Student: The target is a lipoyl-binding domain-containing protein from a Chloroflexota bacterium: MASRYRLELDGELHNIVLNDTDHGFNVILDEMDLGNYDITVEGIPGLFSMLLDQHPTQVYVQRDGRKYNVTVGDRTFSIQESLGNQRSRSNVGSRQDPIGILSAPLAGVIVEIKFAEGDSFTEGQAILIIEAMKMQNEVQAPISGKITAVHFKPGDRVESGDVLIEYDEVGN

The starting design is a 66-residue minibinder: SSLEEQLEILQKQFALILLAFQFDYGDRIENGELDEKEAEKYIENMNKFMMGMAQKIEIYKELIKQ

Predicted complex (target, then binder):
């Protein structure tokens, strides 16, 4: 069973998919597989009511029609549900990269880089892995190419939009 | 509301809060509000919260199966 949400924040459309697994669910944000939230239901209810680092963090959602005011800490975001199937050019990371650049689709820590400068890759191959929100995310090649620069190493923190690799396009 | 309706609400709230956390973190990093330790702590706290929501969602799924 999958639950799908099309949400607009700051004029940018985002897609979130929750796919049921045997022990939880998997999360995809704008085609990035954020990994699994695997849970034993027999456990004590989680950190939902706990203070984080000895101070409360405000987190709540206020619905106003199809708009939601979402508060996290001291900031509130206006998020709107979008009508389904609107064609959109994604403005989150990977879909907006110019040819020859591969950027981080979200903030996280580099876990593994599978290729080096001078290596060739094909469309769809995993180039590197970013860990975000306890989930490992493969950053996949959008087209075939040959790496000309690698800007990070395992253990490095990256932000959304950071240039991870540069490459020369190779054919189709 | 039924347990199924509550589950749907929780799942939507999960998606909404996840998106808000990602933007808040990105903004704070971009504005220089978090040093390296604070950024690591932010991510840790965000993950703890989201895991807590995931636990509640799974409890509701089990209750519905009964």

Where do they meet?

Tutor: Binder helix 1 lies across a largely hydrophobic surface of target strands, while helix 2 reaches target Phe25, Tyr37, Ile39 and Met133. Nothing is measured here: structures and effects on binding are all predictions.

Student: The start is our incumbent, the best so far. What about p.Lys12His, p.Asn47Phe and p.Gly52Ile together?

Tutor: Binder Lys12 salt-bridges target Glu81, Asn47 hydrogen-bonds to the backbone of target Met133, and Gly52 grazes target Leu47. The mutant is predicted to bind worse. His12 hydrogen-bonds to Glu81, while Phe47 and Ile52 meet target Tyr37 and Leu51. The new packing may not repay the lost polar interactions.

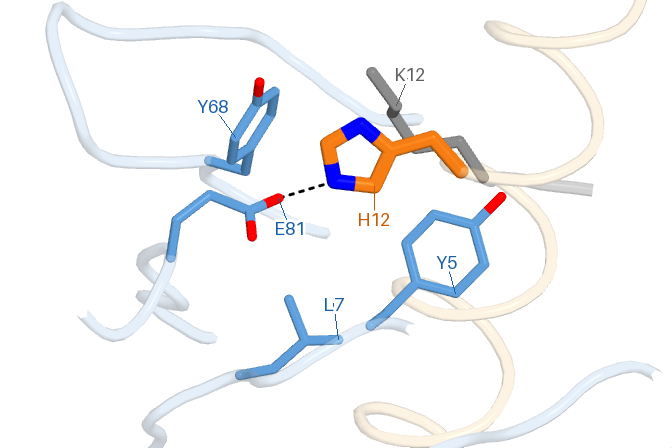
The p.Lys12His site, with the old side chain gray, the new one orange, and target Tyr5, Tyr68 and Glu81 blue. Dashes in these pictures mark polar contacts in a single prediction; only those that persist from model to model count as bonds in the text.

Student: And p.Ala15Leu?

Tutor: Binder Ala15 nestles against target Tyr5 and Ile16. Leucine is strongly disfavored by the calculation. No reliable binding arrangement emerges, suggesting there is little room here.

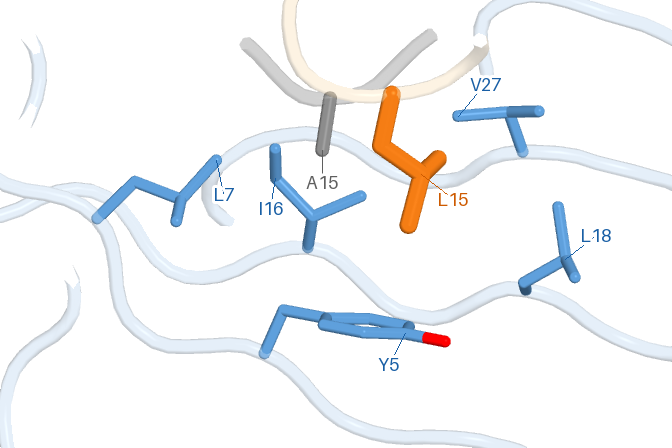
The p.Ala15Leu site with target Tyr5, Ile16 and Leu18.

Student: What of p.Ala15Ile with p.Asn47Trp and p.Met53Ile?

Tutor: Binder Ala15 and Asn47 have the partners just described; Met53 has no steady one. The combination is predicted to be neutral. The binder docks differently, putting Ile15 against target Val70, Val72, Phe77 and Ile79, and Trp47 against target Met135, so this doesn't show that isoleucine fits alanine's niche.

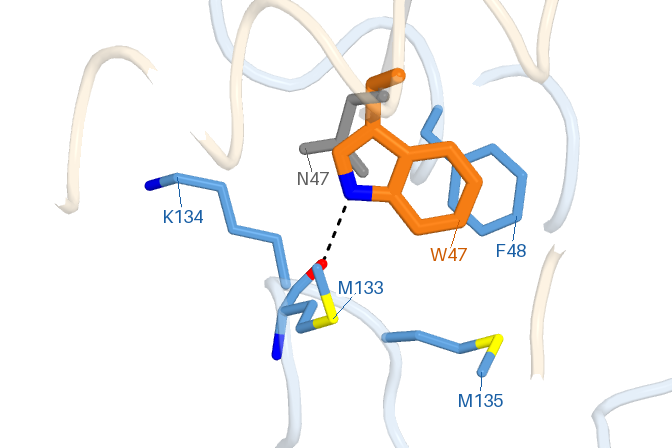
The p.Asn47Trp site with target Met133 and Met135, the old binder overlaid on the new pose.

Student: How do p.Gln11Lys, p.Lys12Met and p.Asp27Glu fare together?

Tutor: Binder Gln11 hydrogen-bonds to target Ser3, while Lys12 and Asp27 pair with target Glu81 and Arg75. The modelled interaction is about unchanged. Lys11 adds a salt bridge to target Asp20, Met12 loses the one to Glu81, and Glu27 keeps Arg75. Gain and loss may cancel.

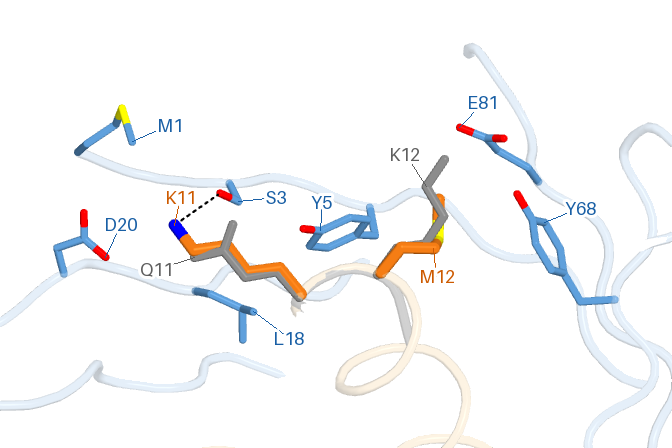
The p.Gln11Lys and p.Lys12Met sites with target Ser3, Tyr5, Asp20 and Glu81.

Student: What does p.Glu36Lys do?

Tutor: Binder Glu36, in helix 2, touches target Arg157. Reversing its charge is predicted to be neutral. Lys36 finds no lasting partner, so that contact is probably dispensable.

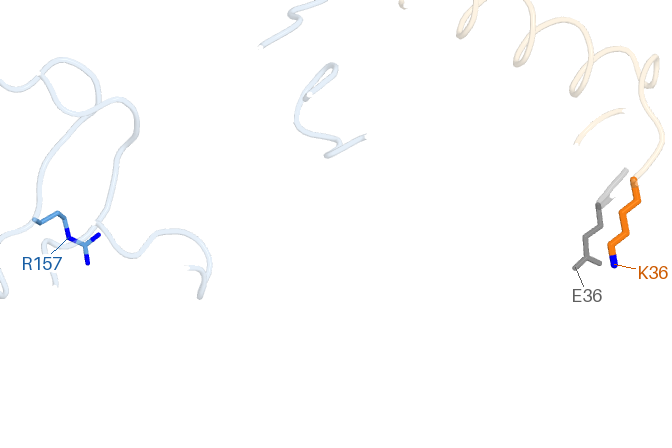
The p.Glu36Lys site with target Arg157.

Student: And p.Met53Phe?

Tutor: Binder Met53 has no persistent target contact. Predicted binding stays about the same. Phe53 has none either, so the ring presumably adds little.

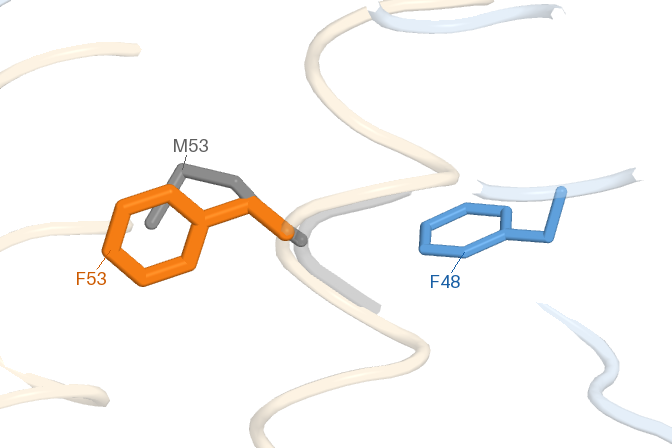
The p.Met53Phe site with target Phe48.

Student: What about p.Leu16Tyr?

Tutor: Binder Leu16 sits among target Leu7, Tyr68, Val70 and Ile79. The substitution is predicted to impair binding. Tyr16 retains only Leu7 and Tyr68; a flat ring with a polar tip probably fits this hydrophobic patch less well than branched leucine.

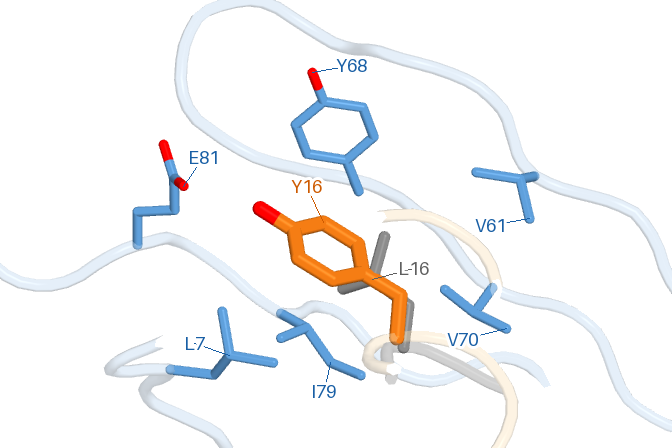
The p.Leu16Tyr site with target Leu7, Tyr68, Val70 and Ile79.

Student: And p.Phe49Ser?

Tutor: Binder Phe49, in helix 2, rests on target Val59. Serine is predicted to improve binding, and this mutant becomes the incumbent. Ser49 only brushes target Pro56, Thr57 and Val59. Binder Leu16 gains target Val61, while some contacts farther along helix 1 disappear. These changes don't clearly explain the gain.

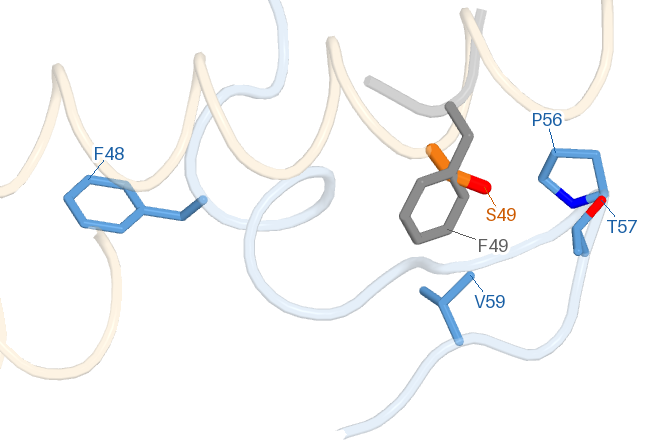
The p.Phe49Ser site with target Pro56, Thr57 and Val59.

Student: With Ser49 carried forward, what does p.Phe21Leu do?

Tutor: Binder Phe21 spans target Thr57, Val59 and Val72. The modelled interaction gets weaker. Leu21 reaches only Val72, and neighboring binder residues lose packing, so the ring's reach seems useful.

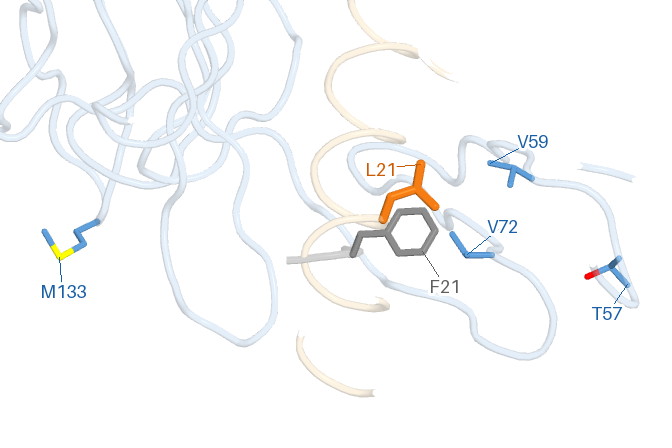
The p.Phe21Leu site with target Thr57, Val59 and Val72.

Student: And p.Ile29Val?

Tutor: In the incumbent, binder Ile29 leans on target Arg157. Shortening it is predicted to be neutral. Val29 just skims that arginine, suggesting this packing matters little.

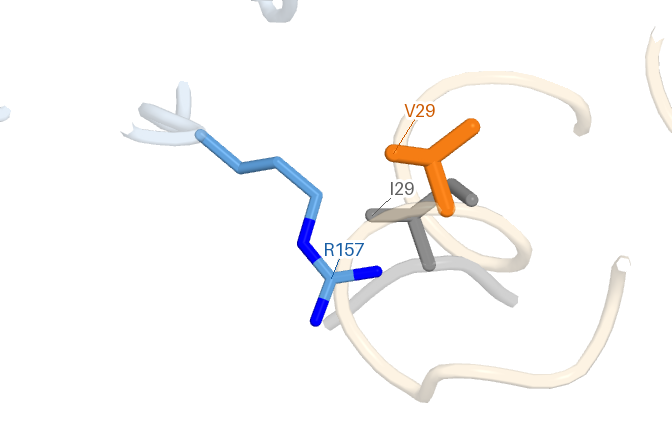
The p.Ile29Val site with target Arg157.

Student: What about combining p.Lys12Val, p.Asp24Phe and p.Asn47Asp?

Tutor: Binder Lys12 and Asp24 salt-bridge target Glu81 and Arg75, and Asn47 hydrogen-bonds to target Met133. This mutant is predicted to bind far worse. It docks differently, with Val12 on target Leu9 and Phe77, Phe24 around target Tyr5, and Asp47 paired with target Lys134. The lost salt bridges may help position helix 1, though no single substitution can be blamed.

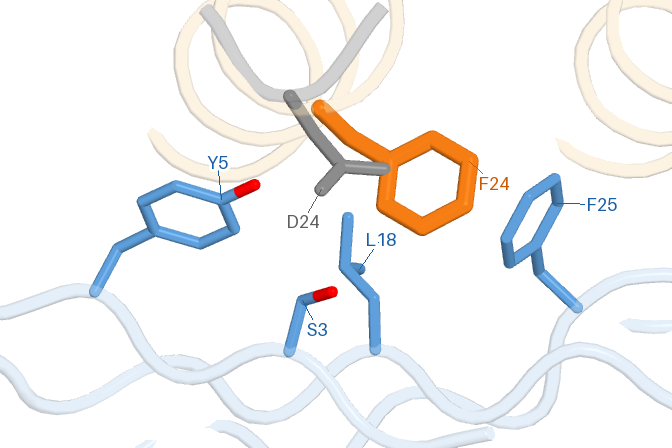
The p.Asp24Phe site with target Ser3, Tyr5, Leu18 and Phe25, the old binder overlaid on the new pose.

Student: And p.Lys12Ile, p.Gln13Leu and p.Phe23Ser?

Tutor: Besides Lys12's salt bridge, binder Gln13 touches target Val61, and Phe23 covers target Leu9, Asp10 and Phe77. The set is predicted to be strongly deleterious. The binder cannot be placed reliably, perhaps because a charge pair and hydrophobic cover vanish together.

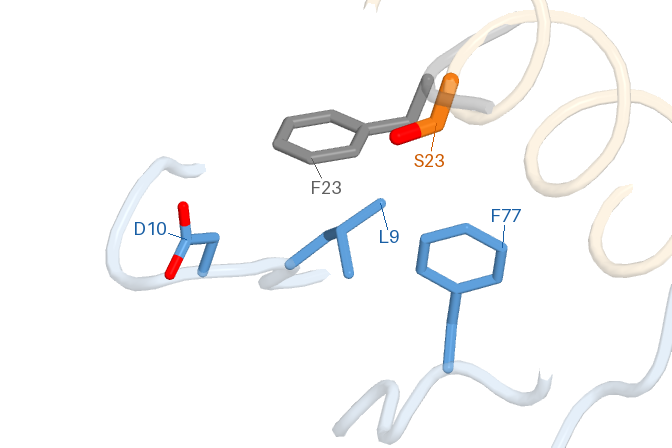
The p.Phe23Ser site with target Leu9, Asp10 and Phe77, the mutant overlaid on the earlier pose.

Student: How about p.Leu16Phe, p.Leu19Trp and p.Phe21Leu?

Tutor: Binder Leu16 and Phe21 occupy the patches already described, and Leu19 contacts target Leu7, Leu9, His14 and Ile79. The calculation heavily disfavors this mutant. No dependable arrangement is found. Larger rings may crowd the strands, and Leu21 is already disfavored alone.

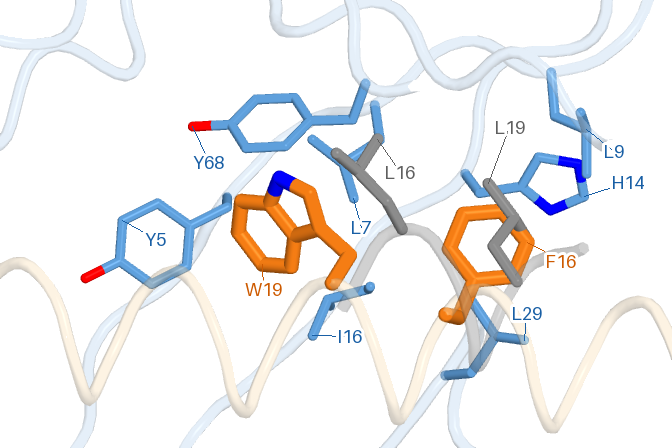
The p.Leu16Phe and p.Leu19Trp sites with target Leu7, Leu9, His14 and Tyr68.

Student: What does p.Ser49Tyr do?

Tutor: Binder Ser49 lightly touches target Pro56, Thr57 and Val59. Tyrosine is predicted to be neutral, so serine stays. In a different pose, Tyr49 meets target Phe25, Val27 and Tyr37 and hydrogen-bonds to the backbone of target Gly35. Added local contacts need not improve a rearranged interface.

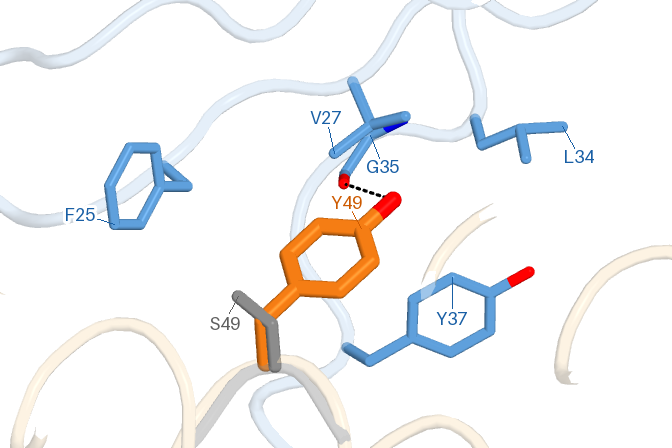
The p.Ser49Tyr site with target Phe25, Gly35 and Tyr37, the old binder overlaid on the new pose.

Student: And p.Met46Leu?

Tutor: Binder Met46 lies against target Met133. Leucine is predicted to be deleterious. It has no steady partner, the pose shifts, and helix 1 loses some packing. Methionine's flexible length may be needed to reach that target loop.

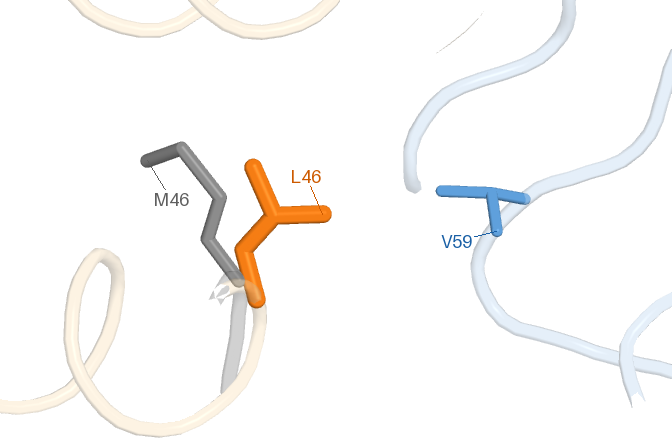
The p.Met46Leu site with target Val59, the old binder overlaid on the new pose.

Student: What about p.Leu19Ser?

Tutor: Binder Leu19 bridges target Leu7, Leu9, His14 and Ile79. The modelled interaction weakens. Ser19 keeps only Ile79, the pose shifts, and binder Gln11 loses its hydrogen bond. Serine is probably too small and polar for this patch.

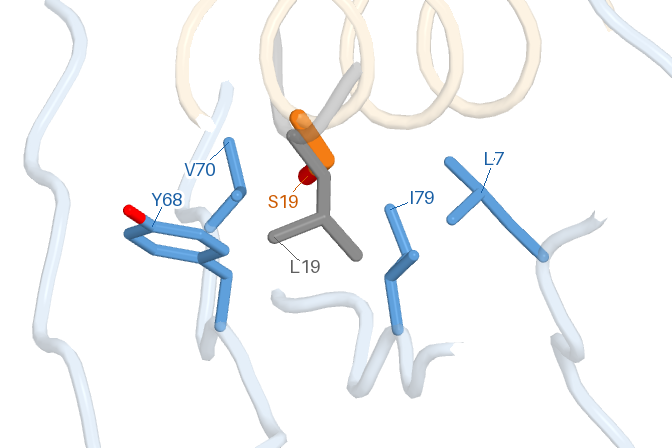
The p.Leu19Ser site with target Leu7 and Ile79, the old binder overlaid on the new pose.

Student: And p.Phe23Arg, p.Ser49Tyr and p.Gln55Glu?

Tutor: Binder Phe23 covers target Leu9, Asp10 and Phe77, Ser49 skims the surface around target Thr57, and Gln55 touches target Ile39 and Met50. The mutant is predicted to bind better and becomes the incumbent.

Arg23 keeps Leu9 and Phe77, salt-bridges target Asp10 and Glu12, and hydrogen-bonds to target His14. Tyr49 now meets target Leu52, His55 and Val59, Glu55 meets target Ile39 and Phe48, and binder Asn45 gains hydrogen bonds to target His55 and Thr57. Arginine plausibly suits a hydrophobic patch with an acidic rim, offering a nonpolar stem and a positive tip, but the credit belongs to the combination.

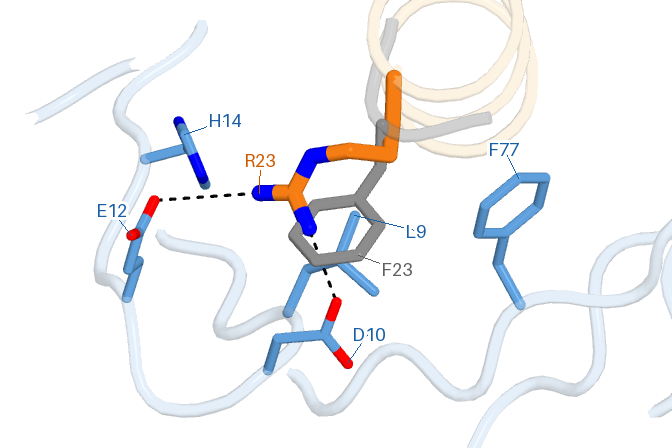
The p.Phe23Arg site with target Leu9, Asp10, Glu12, His14 and Phe77.

Student: Which design is best overall?

Tutor: This one, predicted to bind far better than the start, with a confidently modelled interface. Relative to the start it carries p.Phe23Arg, p.Phe49Tyr and p.Gln55Glu: SSLEEQLEILQKQFALILLAFQRDYGDRIENGELDEKEAEKYIENMNKYMMGMAEKIEIYKELIKQ

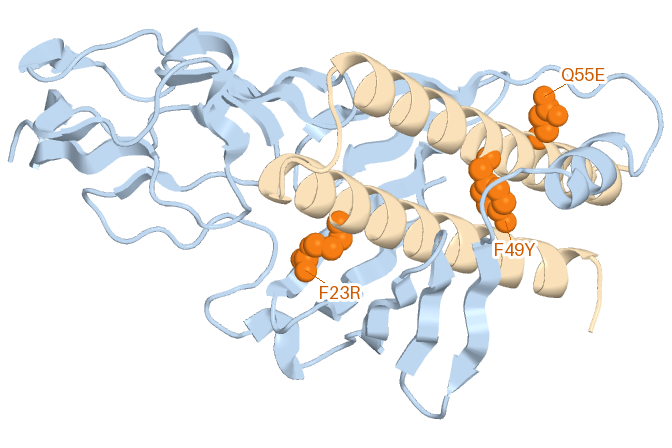
The final complex, with the target pale blue, the binder pale orange, and side chains that differ from the start as orange spheres.

Student: So what does this target want from a binder?

Tutor: The predictions favor a closely fitted hydrophobic face on helix 1: small Ala15, leucines at 16 and 19, and aromatic Phe21. Around it they favor complementary charges, with binder Lys12 facing target Glu81, Arg23 facing target Asp10 and Glu12, and Asp24 facing target Arg75, although that evidence comes from combined substitutions. On helix 2 they favor long, flexible Met46 and, at 49, either serine or tyrosine accompanied by Arg23 and Glu55.

Binder positions 29, 36 and 53 appear indifferent to the substitutions tried. The changes to avoid, by these predictions, are adding bulk at 15 or 16, shortening 19, 21 or 46, and giving up salt bridges without compensation.